Designing a minibinder against a Flavobacterium OmpA family protein

A tryptophan is the most distinctive residue of this site, lying on a target helix among small side chains and several lysines, with a phenylalanine-bearing loop nearby. The target is an OmpA family protein from an unclassified Flavobacterium, and the sequence may cover only one of its domains. All structures and outcomes here were predicted by a model, and none was tested experimentally.

Target sequence: KIIYFDLDKSFIRPDDALELVKIVDVMEQNPTMEIDVRSHTDCRQTAAYNAALSDRRAKSTMAWLISKGIAKNRLTGKGYGESQLVNDCGCEPTNQSNCSEEQHQANRRSEFIITKL

Starting binder, 92 residues: MSVEELARNFVNKVNSFSANVKDLTFDQALALKGLGLSMVEKIEKMKSEGMPEDEDIDWLVNQTEILLELDDEDDLREQIKVVKALAKELLQ

This is the structural model for those sequences.
């Protein structure tokens, strides 16, 4: 249900393609299902940079699904930048973080929300 | 020349090599990478000459530029399939 990205990258990792195949299978078995792709960054860049990067992540995820036959009108998606971290790894006023790379990796993700069945 | 004509040229070239992207040879995938990046260059020139912003054209450009990041033959084939799918969406 979640795919992950390398730092500053928006391409789909091979291990995450396997997870996306499962999403394709579910959507094919439920032909009226629509999903929203919500993509995120860690906090280590400017808010403007992260908004753009997360939007590209959502678009890459959507484009991949389209290439597997999912109709464009069944998909929406947007980037949330660093605004919805899954842990306490915010960069706050100084744009710095004490978190490990593993903790930041958890935030570099796309999530799939069912919006219609 | 229009973005739609560029998109059509890309789709047609992919299909001229193979109906299935998985059957492209490495040389064909590299040729399509080059064609895709040439398409991006031409679109960027059109934007600098006053073409209005278009979210779907930007989407195609961004997905095509991912080809620059890919070294693996199978990753190239997969991303070419993605670019072809988006190019086809512009033609509808």
């Amino acid at each position: 249900k979640i795919i992950y990205f390398d730092l500053d990258k928006s391409f789909i990792r091979p291990d995450d393609a396997l997870e996306l195949v499962k999403i394709v299978d579910v959507m094919e078995q439920n032909p009226t299902m629509e999903i929203d792709v919500r993509s995120h960054t860690d906090c280590r860049q400017t808010a403007a940079y992260n908004a753009a990067l997360s939007d590209r992540r959502a678009k890459s995820t959507m484009a991949w699904l389209i290439s597997k036959g999912i109709a464009k009108n069944r998909l929406t998606g947007k980037g949330y930048g660093e605004s919805q971290l899954v842990n306490d790894c915010g960069c706050e006023p100084t744009n710095q973080s004490n978190c490990s790379e593993e903790q930041h990796q958890a935030n570099r993700r796309s999530e799939f929300i069912i919006t219609k069945l | 020349m229009s973005v739609e004509e560029l998109a059509r040229n890309f789709v047609n070239k992919v299909n001229s090599f193979s109906a299935n992207v998985k059957d492209l040879t490495f040389d064909q995938a590299l040729a399509l990478k080059g064609l895709g990046l040439s398409m991006v260059e031409k679109i960027e020139k059109m934007k600098s000459e006053g073409m209005p912003e278009d979210e779907d054209i930007d989407w195609l450009v961004n997905q095509t530029e991912i080809l620059l990041e890919l070294d693996d033959e199978d990753d190239l084939r997969e991303q070419i399939k993605v670019v072809k799918a988006l190019a086809k969406e512009l033609l509808q």

The binder began with its third and fourth helices against the target helix, and its W59 lay across target K59, M62, A63, I66 and K72. Each candidate was made from the best design so far and compared with it. Swaps always refer to the binder.

1. The first candidate carried V82I in helix 4, where the valine packed against target A63 and W64. The modelled interaction was essentially unchanged, and the swap was not kept. Isoleucine touched the same residues, so its extra carbon apparently fitted without adding anything useful.

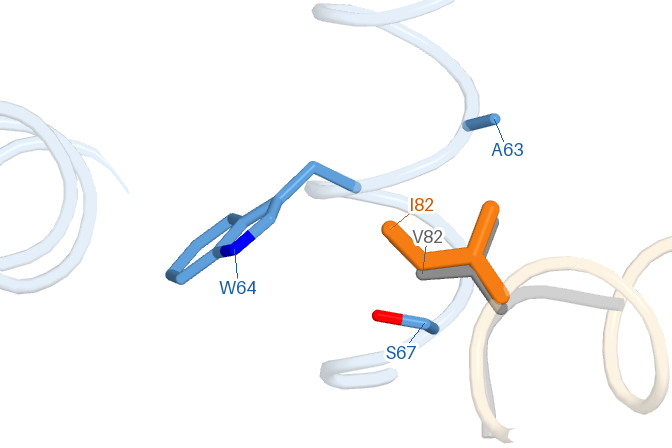
V82I beside target A63, W64 and S67, with the old side chain in gray, the new one in orange and target residues in blue. These views use one predicted model apiece and draw its polar contacts as dashes; the text goes by what most predictions agree on, which may be fewer bonds.

2. E69S and E89A came together. Binder E69, in helix 3, grazed target K9 and F11, while E89, in helix 4, rested on target K72. The candidate underperformed badly in silico and was dropped. The model could no longer place the binder with confidence. Both swaps removed a negative charge near a target lysine, a plausible cost, but their shares could not be separated.

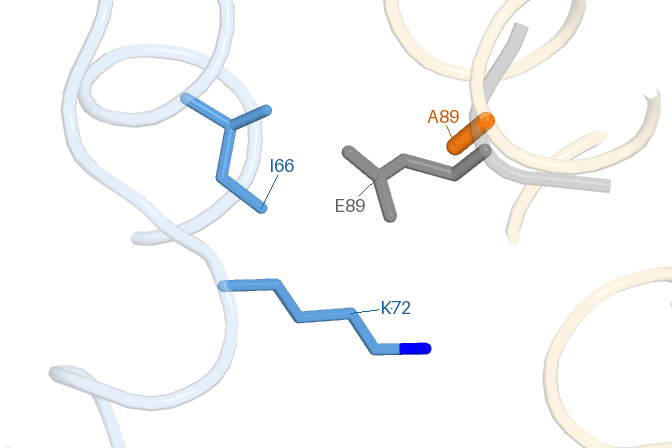
E89A with target I66 and K72.

3. V82S put a small polar residue in place of the valine that touched target A63 and W64. The modelled interaction got weaker, and valine stayed. No reliable pose emerged. Since isoleucine had been tolerated, this spot probably needed enough nonpolar bulk to cover the target's methyl group and aromatic ring.

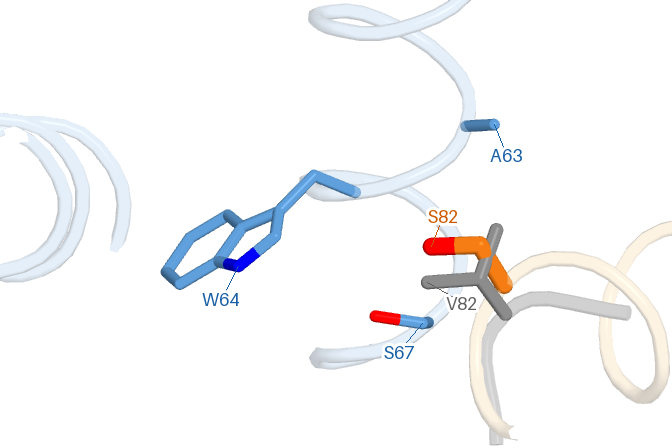
V82S with target A63, W64 and S67.

4. E78Q replaced a helix 4 glutamate that formed a salt bridge with target K68. This candidate outperformed the starting design in silico and became the best design so far. Glutamine packed on target W64 and hydrogen-bonded to S67 and K68, while binder V82 lost its own contact with W64. An amide can both donate and accept hydrogen bonds, and it is easier to shield from water than a carboxylate, which may explain why it suited a place against the ring.

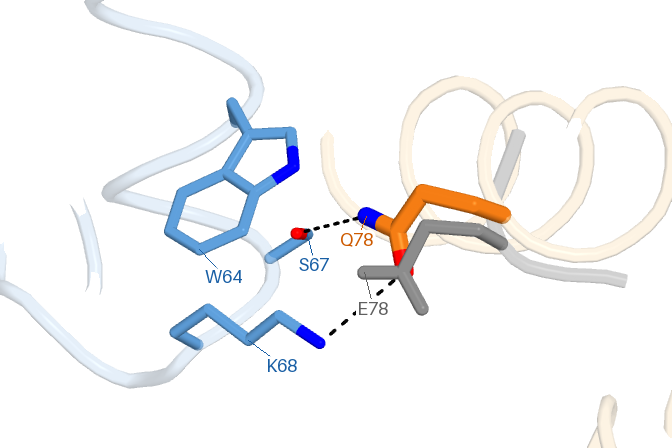
E78Q with target W64, S67 and K68.

5. N62D and Q63E turned neighboring amides in helix 3 into acids. Binder N62 had packed on target R56, and Q63 had hydrogen-bonded to target S60 while packing on S60 and A63. The pair was computed to be favorable, and both were carried forward. E63 kept the glutamine's contacts and D62 only brushed R56, so the contacts did not explain the gain. Added negative charge near target R56 and K59 may have helped, though neither swap was tested alone.

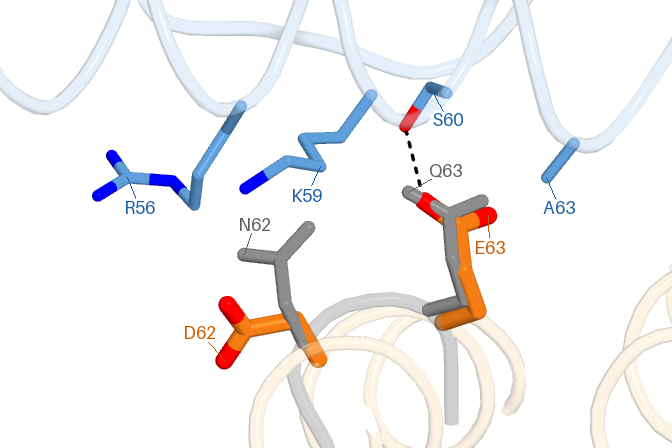
Q63E and N62D with target R56, K59, S60 and A63.

6. A85K lengthened a helix 4 alanine that sat against target I66 and S67. The modelled interaction became much weaker, and the swap was discarded. The binder's placement was now uncertain. Alanine probably let the helices approach closely, whereas lysine needed more room and brought positive charge to an already basic surface.

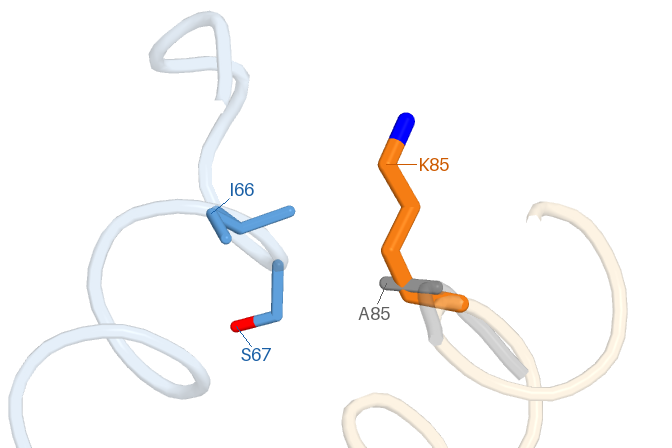
A85K with target I66 and S67.

7. V82I was tried again, now that the binder's valine touched only target A63. The candidate performed about as well in silico as the best design so far, which was retained. Isoleucine reached target W64 as well as A63. Regaining that contact made no evident difference, perhaps because binder Q78 already covered the ring.

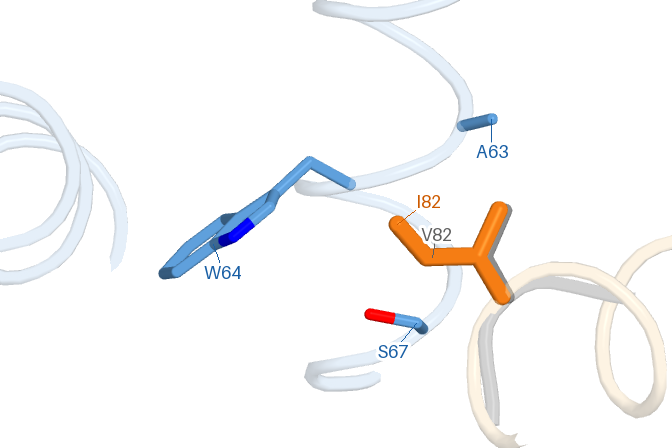
V82I in the updated binder, with target A63, W64 and S67.

8. E55W and W59L both changed helix 3. Binder E55 had a salt bridge with target K59. Binder W59 hydrogen-bonded to that lysine's backbone and packed on target K59, M62, A63, I66 and K72. The combination was computed to be highly unfavorable and was set aside. It yielded no dependable pose. Leucine can neither span that surface nor donate a side-chain hydrogen bond, so losing W59 was a likely cause, but the removal of the acid could also have mattered.

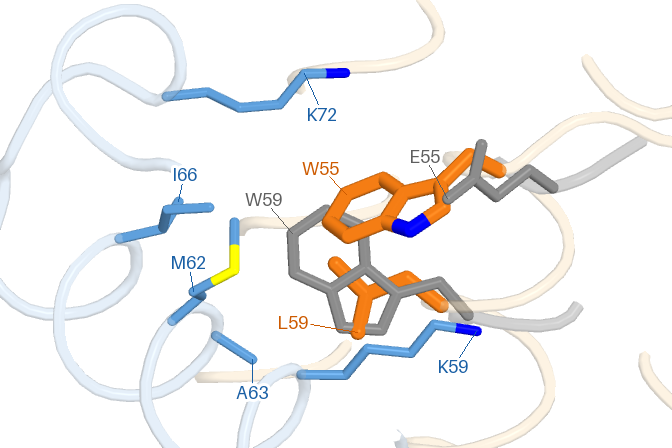
W59L and E55W with target K59, M62, A63, I66 and K72.

9. E55M and E63Y replaced the binder glutamate paired with target K59 and the one that hydrogen-bonded to target S60 and lay against A63. The best design so far outperformed this candidate by a wide margin in silico, and neither swap survived. The model did not settle on a binding arrangement. Two negative charges had gone from a basic region, and tyrosine may have been too bulky beside S60 and A63.

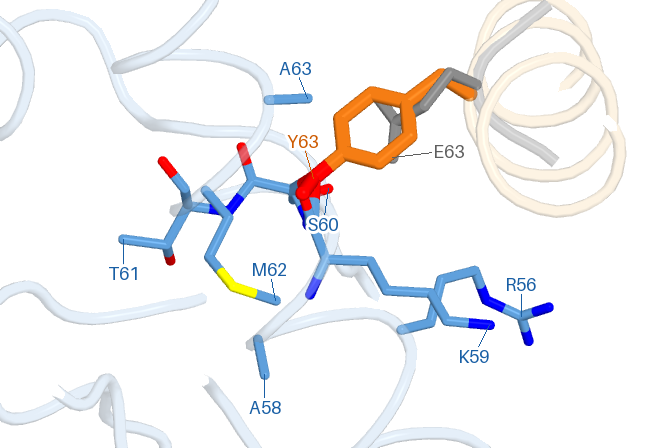
E63Y with the target helix around R56, K59, S60 and A63.

10. E63K was paired with K81Q. Binder E63 held the hydrogen bond to target S60, while K81, in helix 4, packed on target S67 close to the similarly charged K68. The modelled interaction weakened sharply, so both were rejected. No trustworthy pose remained. Because K81Q should have eased a repulsion, the charge reversal near target R56 and K59 seemed the likelier cause, although it was not isolated.

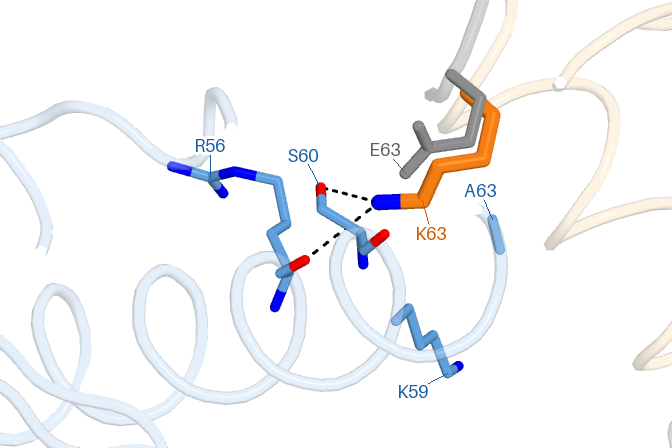
E63K with target R56, K59, S60 and A63.

11. K81Y and L86Y placed tyrosines in helix 4, where the lysine touched target S67 and the leucine touched target A63. This candidate fell far behind in silico and was not pursued. Its position on the target could not be predicted confidently. Rigid rings may have crowded the closely packed helices, particularly near A63, which binder W59, E63 and V82 also contacted.

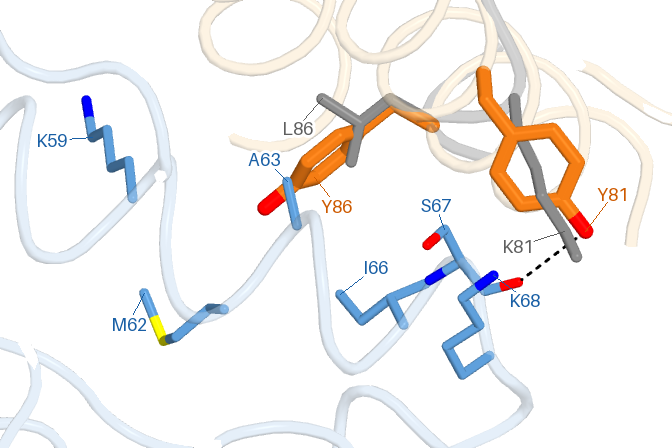
K81Y and L86Y with target residues including A63, I66, S67 and K68.

12. I66V shortened the binder's helix 3 isoleucine, which packed on target F11, and E89F replaced the glutamate lying on target K72. Together they were computed to be strongly unfavorable, and neither was adopted. Valine still touched F11 and phenylalanine still touched K72, so the contacts alone did not account for the size of the loss. Thinner coverage of F11, the missing charge beside K72, or both may have been responsible.

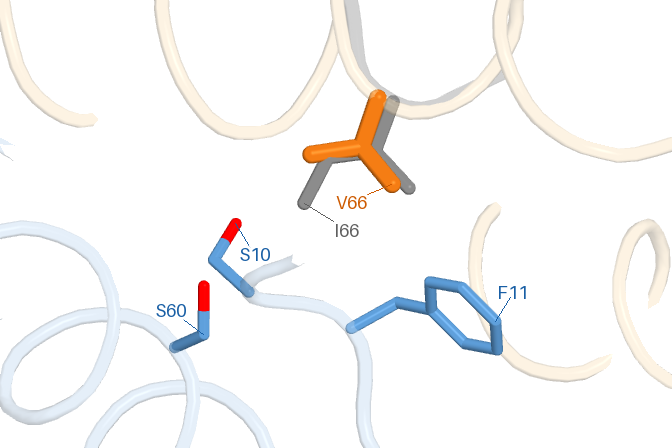
I66V with target S10, F11 and S60.

13. E69K and L86R introduced basic residues where the binder's glutamate skimmed target K9 and F11 and its leucine packed on target A63. The modelled interaction was far weaker, leaving the best design so far in place. There was no convincing pose to inspect. Lysine could have been repelled by target K9, and arginine would have put a charge into a nonpolar contact.

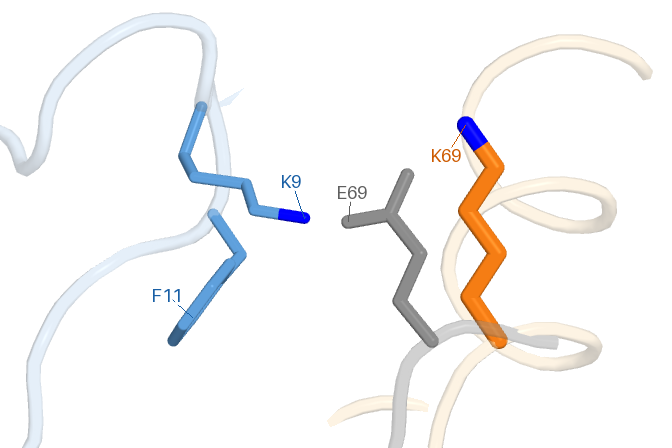
E69K laid onto the earlier design's pose, with target K9 and F11.

14. E89S changed only the binder glutamate that rested on target K72. It underperformed in silico, and the glutamate was kept. Serine scarcely reached the lysine. This single swap showed that the position mattered in the model. A long acidic side chain probably offered both packing and charge attraction, which also fitted the paired results with alanine and phenylalanine.

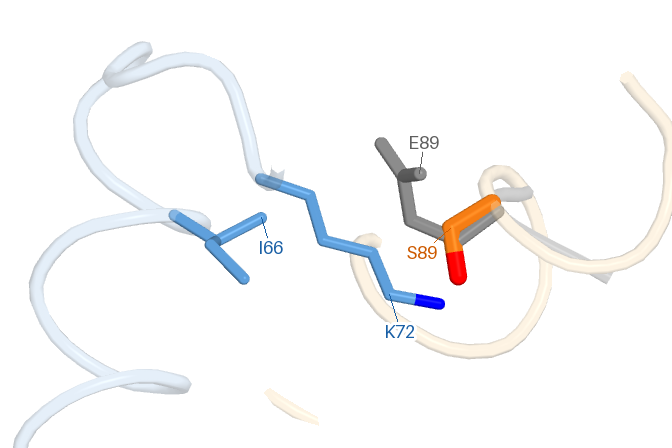
E89S with target I66 and K72.

15. D75M and K81D both lay in helix 4. Binder D75 had only a glancing contact with target P14, and K81 lay on target S67 near K68. The modelled interaction got stronger, making this the best design so far. Methionine packed on target F11 and P14, binder E69 gained packing on F11, and D81 made only light contact with target S67 and K68. A flexible nonpolar chain plausibly suited the two rings, while aspartate removed a likely repulsion from K68. Either swap could have supplied the gain.

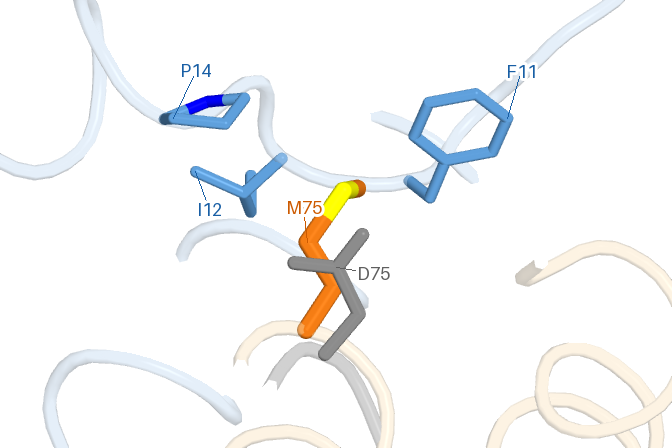
D75M with target F11, I12 and P14.

16. L70R altered a binder loop leucine that packed on target F11. It came with Q78D, at the glutamine that lay on target W64 and hydrogen-bonded to S67 and K68. The pair was computed to be unfavorable and was not carried forward. Arginine kept the F11 contact and added a hydrogen bond to the backbone of target I12, but binder M75 lost its packing on F11. D78 barely reached target K68, although binder V82 regained W64. The lost glutamine and methionine contacts may have outweighed these additions.

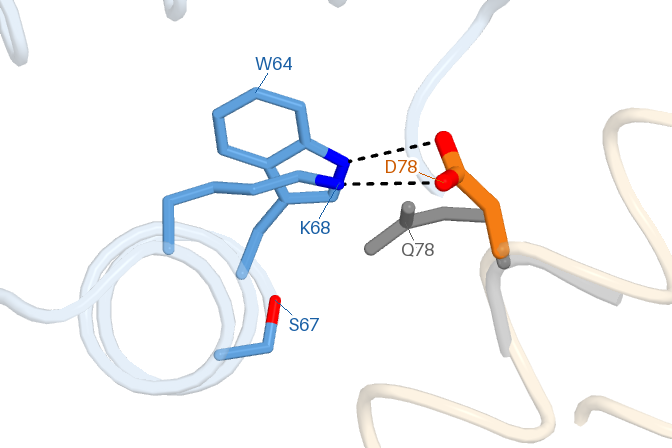
Q78D with target W64, S67 and K68.

17. R8Q changed a helix 1 arginine that had no steady contact with the target. The modelled interaction stayed about the same, and arginine was retained. Glutamine also made no lasting contact, as expected for a position away from the interface.

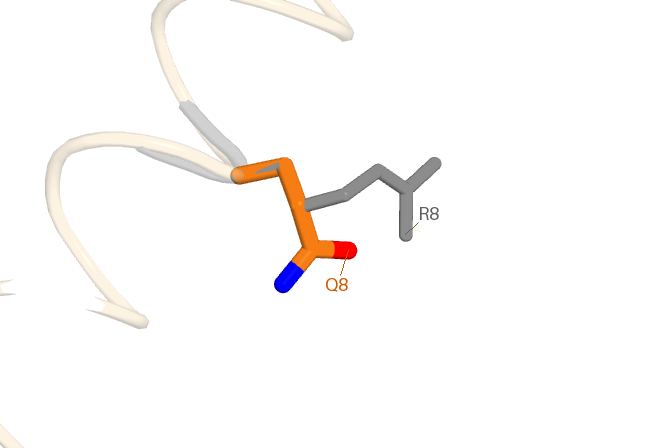
R8Q, with no target residue close enough to be drawn.

The best design overall was candidate 15, carrying N62D, Q63E, D75M, E78Q and K81D. It far outperformed the starting design in silico, and its interface was predicted with confidence.

Final binder: MSVEELARNFVNKVNSFSANVKDLTFDQALALKGLGLSMVEKIEKMKSEGMPEDEDIDWLVDETEILLELDDEDMLRQQIDVVKALAKELLQ

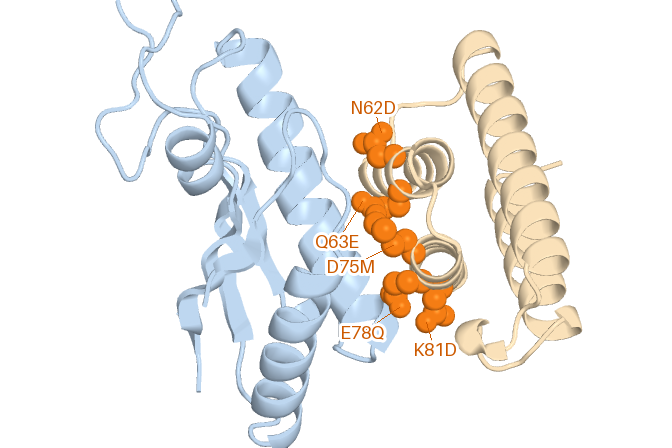
The whole final complex, with the target in pale blue, the binder in pale orange and side chains that differ from the start as orange spheres.

The predictions favored a close-packed nonpolar center on the target helix. Binder W59 provided a broad ring and a backbone hydrogen bond, V82 and L86 covered target A63, and a small A85 fitted against target I66 and S67. Position 82 accepted valine or isoleucine but not serine. At position 78, a neutral glutamine that reached target W64, S67 and K68 was preferred to the original salt bridge. Binder I66, L70 and M75 supplied nonpolar cover for target F11, with M75 extending to P14.

Around that center, the predictions favored acids. In the final model, binder D56 and E69 formed salt bridges with target K72 and K9, E89 lay along K72, and E63 hydrogen-bonded to the side chain and backbone of target S60. They argued against shortening E89, placing lysine at 85, and combinations that replaced W59, stripped away acids, or put basic or bulky residues at 63, 69 or 86. Only positions 78, 82, 85 and 89 were probed singly at the interface, so the advice for the others is less certain.